# Mutating a minibinder against a Clostridium HPt domain-containing protein

Our target is an HPt domain-containing protein from Clostridium.

Target sequence: MNDFHMKTVIEEMGIGAEDLVILYEEYFKEMEENILLMKELVEVENYQALQSVVHNIKGISINLFVKGVYDKAHELDILLKKNIVEESKLGVHEIARLYYIAREVIEKAFTKNPALE

Starting minibinder: MSPRVRGKLAEFERLAGEGDPLDAAREISRLMIQDLVARMRATTSRARIKSDFLDHFAGLDVLYERYVKPAAAQ

Modelled complex:
């Protein structure tokens, strides 16, 4: 089931599709930077910094209605707050996977609804 | 904390005092996102766009953690 629905997002945020494109394009840039950063932080076992990045991903994703990424980031954030770090590599991988799935869905939604008339 | 974010939190406190805090949070969040997009459209500076984008979500985090999350208690 697709968890991104363009019309609902427009209604909730009070901005049109042209404005949303700008917002989600920036989200894509930030997420891909954060995914690379998370992978580096796991590799060097800097779990404090990892938790901060995951917390930010969680907050941005829920506010942009990217629920799949939000749910996974929330799960990992809970574990990191408890100093449960054994699942971090897998959790980062899953955030990345869910992000790229969401990116494709969002991009298709914009191409199928190029703008309101 | 940027002056823009502080201004939005002050406006939220005023609206929340006049009515339902959850409705106030929704109203302020819509104003914040509309302002963010307007600022992003007004510049071609990548550094400015990134800074404004991240500042926005840092502000939403304060709004949520300080005012919405305690009320939701979920």
């Amino acid at each position: 089931m697709n968890d991104f629905h363009m019309k609902t997002v427009i209604e909730e945020m009070g901005i049109g599709a042209e404005d949303l494109v700008i917002l989600y394009e920036e989200y894509f840039k930030e997420m891909e930077e954060n995914i690379l950063l998370m992978k580096e932080l796991v590799e060097v076992e800097n779990y404090q910094a990892l938790q901060s990045v995951v917390h930010n991903i969680k907050g941005i994703s829920i506010n942009l209605f990217v629920k799949g990424v939000y749910d996974k980031a929330h799960e990992l954030d809970i574990l990191l707050k408890k100093n449960i770090v054994e699942e971090s590599k897998l959790g980062v991988h899953e955030i990345a996977r869910l992000y790229y799935i969401a990116r494709e869905v969002i991009e298709k939604a914009f191409t199928k609804n190029p703008a309101l008339e | 904390m940027s002056p823009r974010v502080r201004g939005k939190l002050a406006e939220f406190e005023r609206l929340a005092g006049e009515g339902d805090p959850l409705d106030a949070a929704r109203e302020i969040s819509r104003l914040m996102i509309q302002d963010l997009v307007a600022r992003m459209r007004a510049t071609t500076s990548r550094a400015r766009i990134k800074s404004d984008f991240l500042d926005h979500f840092a502000g939403l985090d304060v709004l949520y953690e300080r005012y919405v999350k305690p009320a939701a208690a979920q």

Every structure and every effect on binding we discuss is a computed prediction, and none comes from a laboratory test.

## p.His56Tyr

p.His56Tyr is a large predicted gain for binding over the starting design. Yet this position, in the binder's third helix, makes no lasting contact with the target as histidine or as tyrosine.

The changes lie elsewhere. Binder Asp61 now meets target Gly59 and hydrogen-bonds to Asn63, while binder Leu60 eases away from Asn63. Binder Arg30 trades a hydrogen bond to the target's Glu11 backbone for packing against Met13. Perhaps tyrosine subtly reseats the helices. This variant becomes our reference, the best design so far, on which we build.

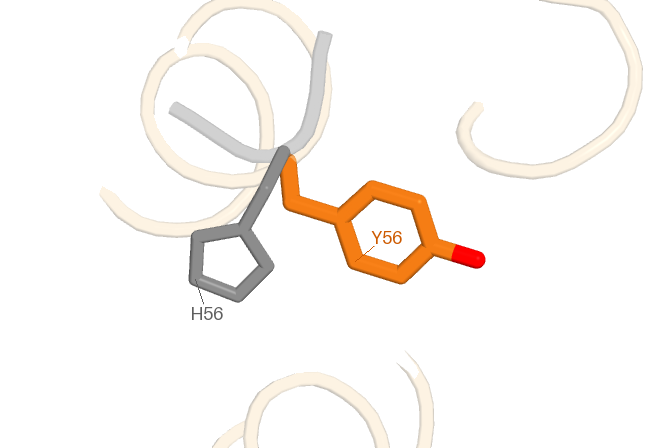
In this view of p.His56Tyr, the old side chain is gray and the new one orange; target residues would be blue, but none is near enough to draw. In every panel, a dashed line is a polar contact in that particular model; the discussion ignores those that don't recur across predictions.

## p.Leu60Lys

p.Leu60Lys likely disfavors complex formation, and strongly. Leucine, in the third helix, only grazes target Asn63, and lysine finds no stable partner. Other contacts reshuffle: some form, but binder Arg30 loses the target's Glu12 backbone and binder Ile33 loses target Leu23. A charge at this hydrophobic position may disturb how the binder sits. We keep leucine.

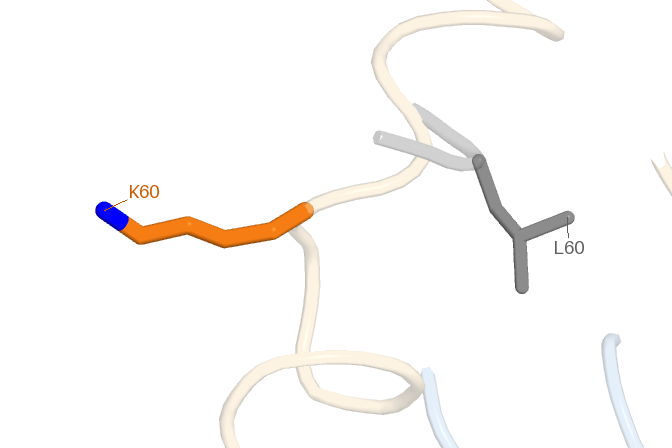
Here is p.Leu60Lys, with the old binder superimposed on the new pose and no target residue within drawing range.

## p.Arg30Asp

Predicted affinity for the p.Arg30Asp variant goes down sharply. From the second helix, the binder's arginine hydrogen-bonds to the backbone of target Glu12 and leans on Met13. With aspartate, the binder cannot be placed reliably at all. A short, negative side chain presumably lacks the reach and is repelled by the target's Glu11 and Glu12. Arginine stays.

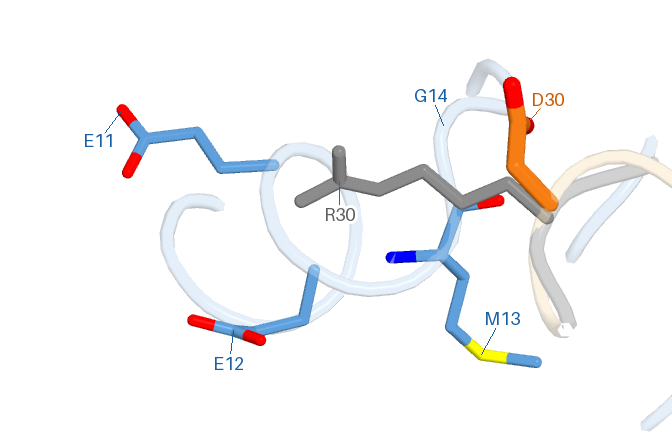
The p.Arg30Asp variant is overlaid on the earlier design's pose, beside target Glu11, Glu12, Met13 and Gly14.

## p.Phe53Asn

With p.Phe53Asn, the modelled affinity of the binder for the target falls. This third-helix phenylalanine nestles among target Glu26, Tyr27, Glu30 and Ile60, whereas asparagine merely brushes the two glutamates. Binder Lys50 also loses its salt bridge to target Glu30, and binder Asp61 its hydrogen bond to target Asn63. A small polar group apparently cannot fill the space of the ring, so we retain phenylalanine.

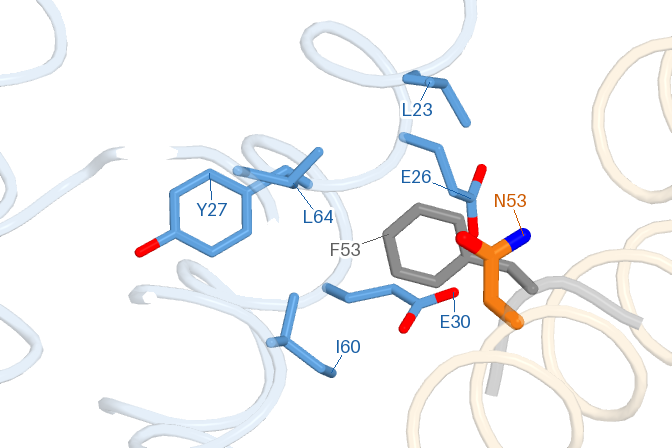
We see p.Phe53Asn among target Leu23, Glu26, Tyr27, Glu30, Ile60 and Leu64.

## p.Arg30Lys

The predicted binding outcome for p.Arg30Lys, compared with the reference, is a wash. Lysine gives up arginine's contacts with target Glu12 and Met13 and rests against Gly14 instead. Remember what aspartate does here: together, these variants suggest that length and positive charge matter more than that particular hydrogen bond. The reference keeps arginine.

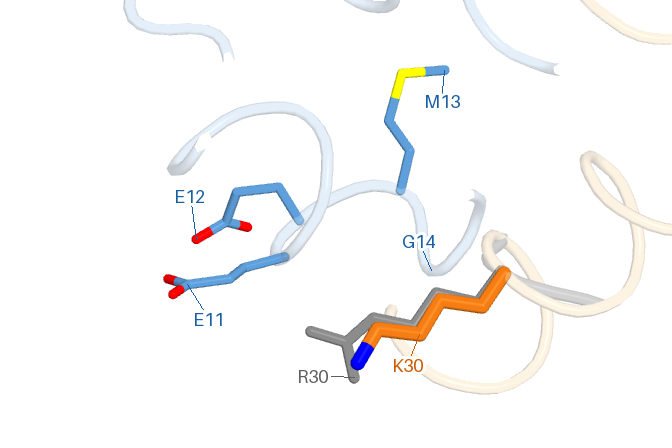
This is p.Arg30Lys alongside target residues Glu11 through Gly14.

## p.Lys50Phe

p.Lys50Phe is a heavy predicted loss for binding. The lysine, in the third helix, lies against target Glu30 and forms salt bridges with both Glu30 and Glu33. With phenylalanine, no trustworthy arrangement of the complex emerges. We can infer that an uncharged ring is a poor partner for two carboxylates, and we leave the lysine in place.

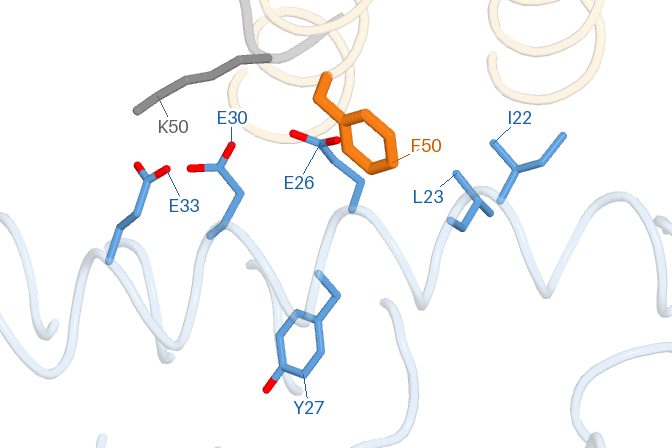
The p.Lys50Phe variant is superimposed on the earlier design's pose, with target Glu26, Tyr27, Glu30 and Glu33 among the residues drawn.

## p.Lys50Arg

p.Lys50Arg likely leaves complex formation unaffected. Arginine preserves both salt bridges, to target Glu30 and Glu33. Packing on that Glu30 shifts, with binder Leu54 joining and binder Phe53 dropping out. The site seems to ask for a long, positive side chain, and either will do. We carry on with lysine.

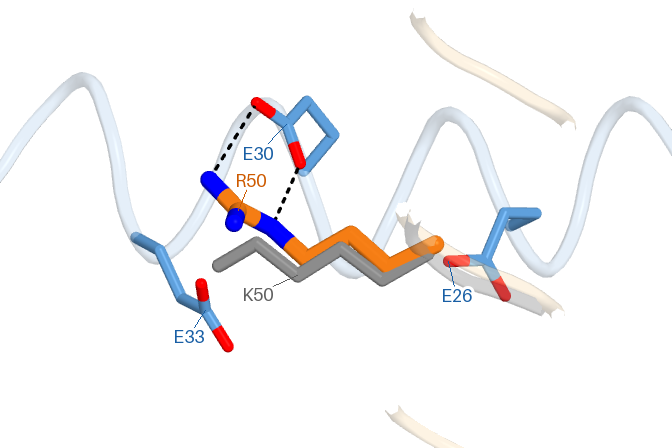
Target Glu26, Glu30 and Glu33 accompany p.Lys50Arg in this close-up.

## p.Leu36Gly and p.Leu54Ile

Predicted affinity for the variant with p.Leu36Gly and p.Leu54Ile goes down steeply. Binder Leu36, in the second helix, presses against target Leu23, a contact glycine cannot supply. At binder position 54, in the third helix, faint contact with target Glu30 and Ile60 shrinks to Glu30 alone.

Although the third helix picks up some packing, binder Ile33 also leaves target Leu23, and binder Arg30 and Lys50 each lose a polar contact. Glycine, which removes hydrophobic surface and tends to destabilize helices, is the natural suspect, but we cannot separate the mutations. Neither is kept.

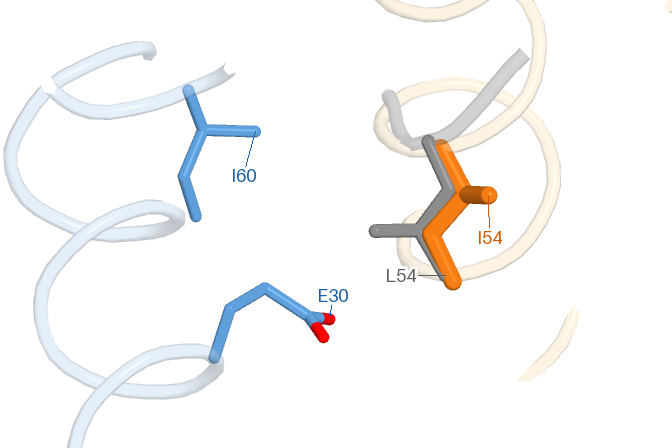
Of this pair, p.Leu54Ile is shown, with target Glu30 and Ile60.

## p.Val37Thr and p.Glu65Phe

With p.Val37Thr and p.Glu65Phe, the computed affinity falls. In the second helix, threonine touches target Asp19 and Leu23 just as valine does, though it brings a hydroxyl to a partly hydrophobic spot. In the third helix, phenylalanine replaces a salt bridge to target Lys58 with packing against Lys58 and Tyr70.

Binder Arg41 gains a salt bridge to target Glu18, and binder Gln34 reaches target Ile15, so added contacts clearly do not guarantee improvement. Either mutation could carry the cost, and we drop both.

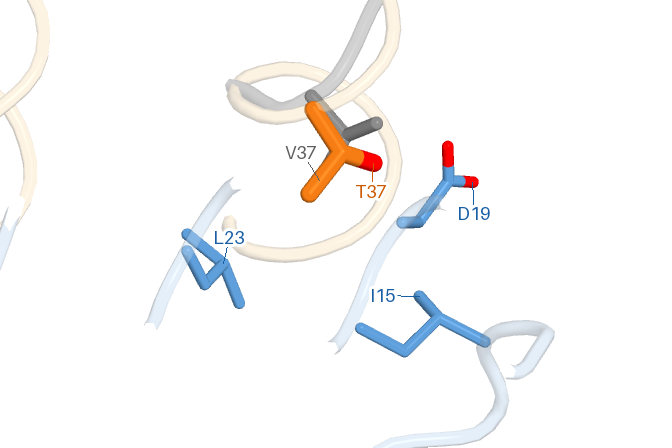
The view centers on p.Val37Thr, with target Ile15, Asp19 and Leu23.

## p.Leu54Gln and p.Glu65Asp

Against the reference, the predicted binding outcome for p.Leu54Gln with p.Glu65Asp is a loss. Locally, both third-helix changes look reasonable. Glutamine turns leucine's glancing contacts into a hydrogen bond with target Glu30, and aspartate maintains the salt bridge to target Lys58. Binder Lys69 even gains a hydrogen bond to target His74.

However, binder Lys50 loses its bridge to target Glu30, and binder Asp61 lets go of target Asn63. Glutamine may compete with that lysine, or the shorter aspartate may tug on the helix. The reference stands.

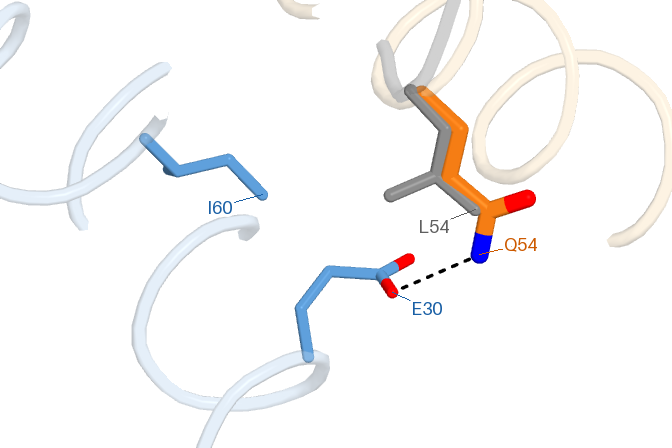
Here p.Leu54Gln appears next to target Glu30 and Ile60.

## p.Leu60Ile

p.Leu60Ile is predicted to be binding-neutral. Isoleucine sits more fully against target Asn63 than leucine does, with no evident benefit. Set beside the lysine variant, this suggests that hydrophobic character counts for more here than exact shape. We stay with leucine.

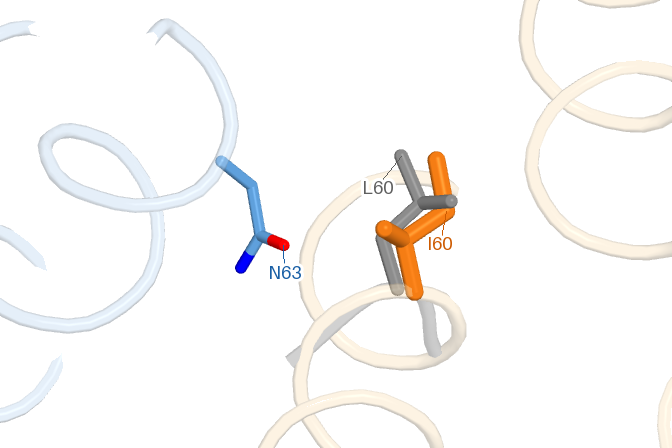
This close-up shows p.Leu60Ile and target Asn63.

## p.Arg46Gln

p.Arg46Gln likely makes little difference to complex formation. The arginine, in the third helix, forms a salt bridge with target Glu26 but also sits near the positive charge of target Lys29. Neutral glutamine hydrogen-bonds to both, so lost attraction and relieved repulsion may cancel. Notice that binder Lys50 loses its bridge to target Glu30 here too, so that loss alone need not be costly. Arginine remains.

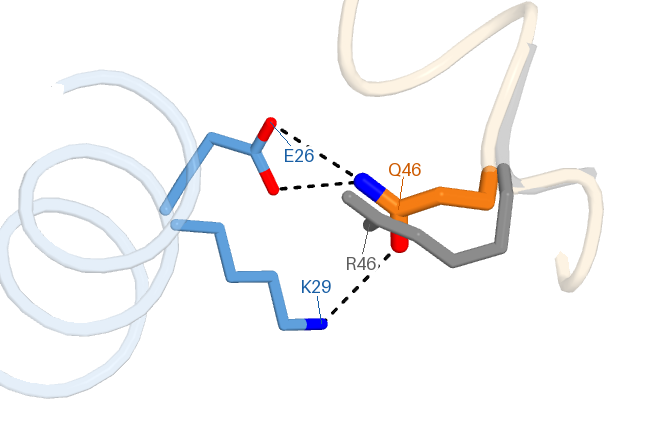
We see p.Arg46Gln with target Glu26 and Lys29.

## p.Lys8Phe and p.Phe12Ala

Predicted affinity for the variant with p.Lys8Phe and p.Phe12Ala goes up. Both positions lie in the binder's first helix, and neither holds a contact with the target before or after, so the contacts offer no explanation. Moving an aromatic ring by about one helical turn might improve the binder's own packing, but that is conjecture, and we cannot credit either mutation alone. Both join Tyr56 in our new reference.

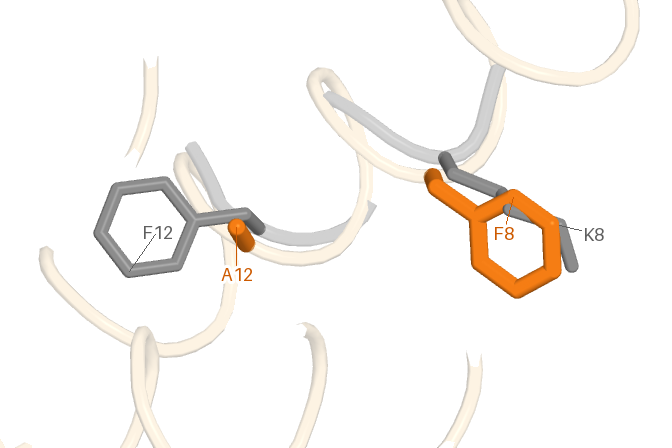
The mutations p.Lys8Phe and p.Phe12Ala are shown, with no target residue close enough to appear.

## p.Asp61Glu

With p.Asp61Glu, the expected affinity of the binder for the target falls. The third-helix aspartate lies against target Gly59. Glutamate keeps that contact and adds a salt bridge to target Lys58, while binder Arg30 regains its hydrogen bond to the target's Glu11 backbone. These additions do not explain a loss; possibly the longer side chain fits less comfortably so near the target's helix. We keep aspartate.

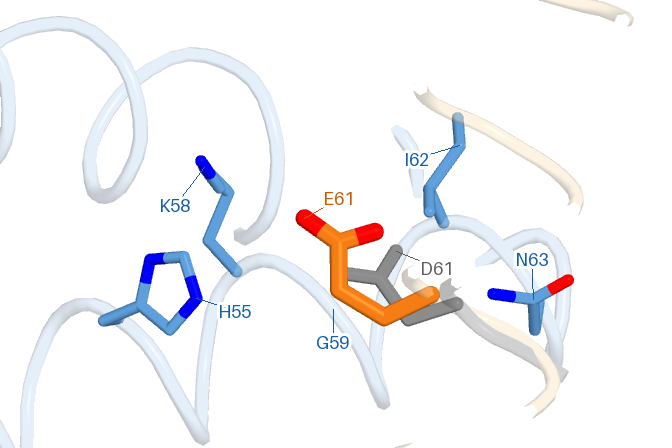
Target His55, Lys58, Gly59, Ile62 and Asn63 are drawn around p.Asp61Glu.

## p.Leu54Ala and p.Phe57Trp

For p.Leu54Ala with p.Phe57Trp, the computed binding outcome is a large loss relative to the reference. In the third helix, alanine gives up leucine's light touch on target Glu30 and Ile60. Tryptophan keeps phenylalanine's contacts with target Asn63 and Leu64 but loses the target's Ile60.

Farther off, binder Ile33 and Leu36 both part from target Leu23, and binder Lys50 loses its bridge to target Glu30. The bigger ring may wedge the surfaces apart, though alanine could contribute. We adopt neither.

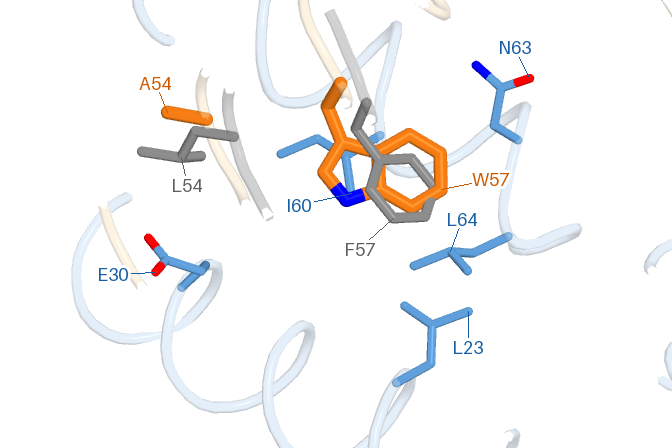
Here are p.Leu54Ala and p.Phe57Trp with target Leu23, Glu30, Ile60, Asn63 and Leu64.

## p.Leu36Ile and p.Val37Ser

p.Leu36Ile with p.Val37Ser is a predicted loss for binding. Both second-helix positions originally cover target Leu23. Isoleucine now hardly reaches it, and serine retains only target Asp19. Binder Met40 picks up Leu23, one of several adjustments, but apparently does not compensate. Thinner hydrophobic cover is a plausible cause, although we cannot apportion it between the mutations. Both are set aside.

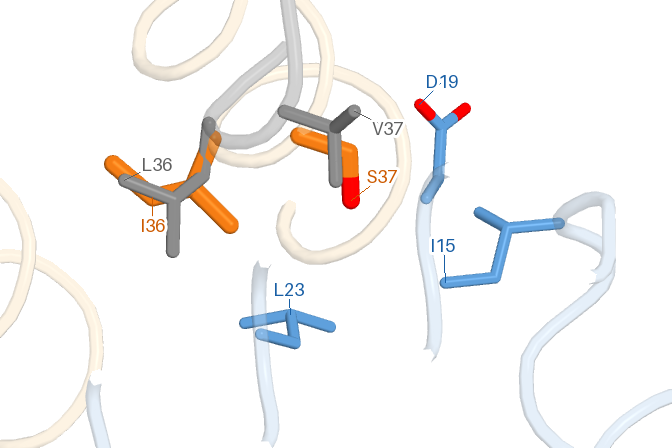
The pair p.Leu36Ile and p.Val37Ser is shown with target Ile15, Asp19 and Leu23.

## The design with p.Lys8Phe, p.Phe12Ala and p.His56Tyr

Our best design overall carries these three mutations. It is predicted to bind far better than the starting design, with a confidently modelled interface, although none of the three residues holds a contact with the target.

Final sequence: MSPRVRGFLAEAERLAGEGDPLDAAREISRLMIQDLVARMRATTSRARIKSDFLDYFAGLDVLYERYVKPAAAQ

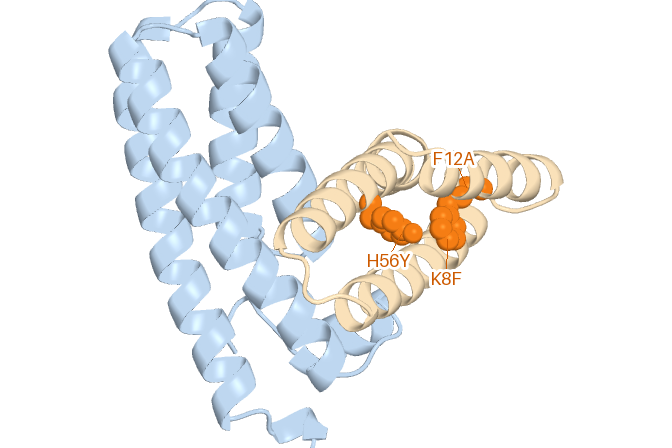
The whole final complex shows the target in pale blue, the binder in pale orange and the side chains that differ from the start as orange spheres.

So what does this target want? The predictions favor a hydrophobic center supplied by the binder's second and third helices. Binder Ile33, Leu36 and Val37 cover target Leu23, binder Phe53 fills the space by target Tyr27 and Ile60, and binder Phe57 lies on target Ile60, Asn63 and Leu64. Binder position 60 does well with leucine or isoleucine.

Around that center, they favor lysine or arginine at binder position 30, near target Glu12, and at position 50, facing target Glu30 and Glu33. Binder position 46 accepts arginine or glutamine, and position 61 prefers aspartate to glutamate. Binder Arg41 and Glu65 retain salt bridges to target Asp19 and Lys58, though neither is tested alone.

They disfavor aspartate at binder position 30, phenylalanine at 50, asparagine at 53 and lysine at 60. Paired mutations also caution, less conclusively, against stripping cover from target Leu23 or enlarging binder Phe57. Finally, they favor looking beyond the contact surface, because that is where both predicted improvements arise.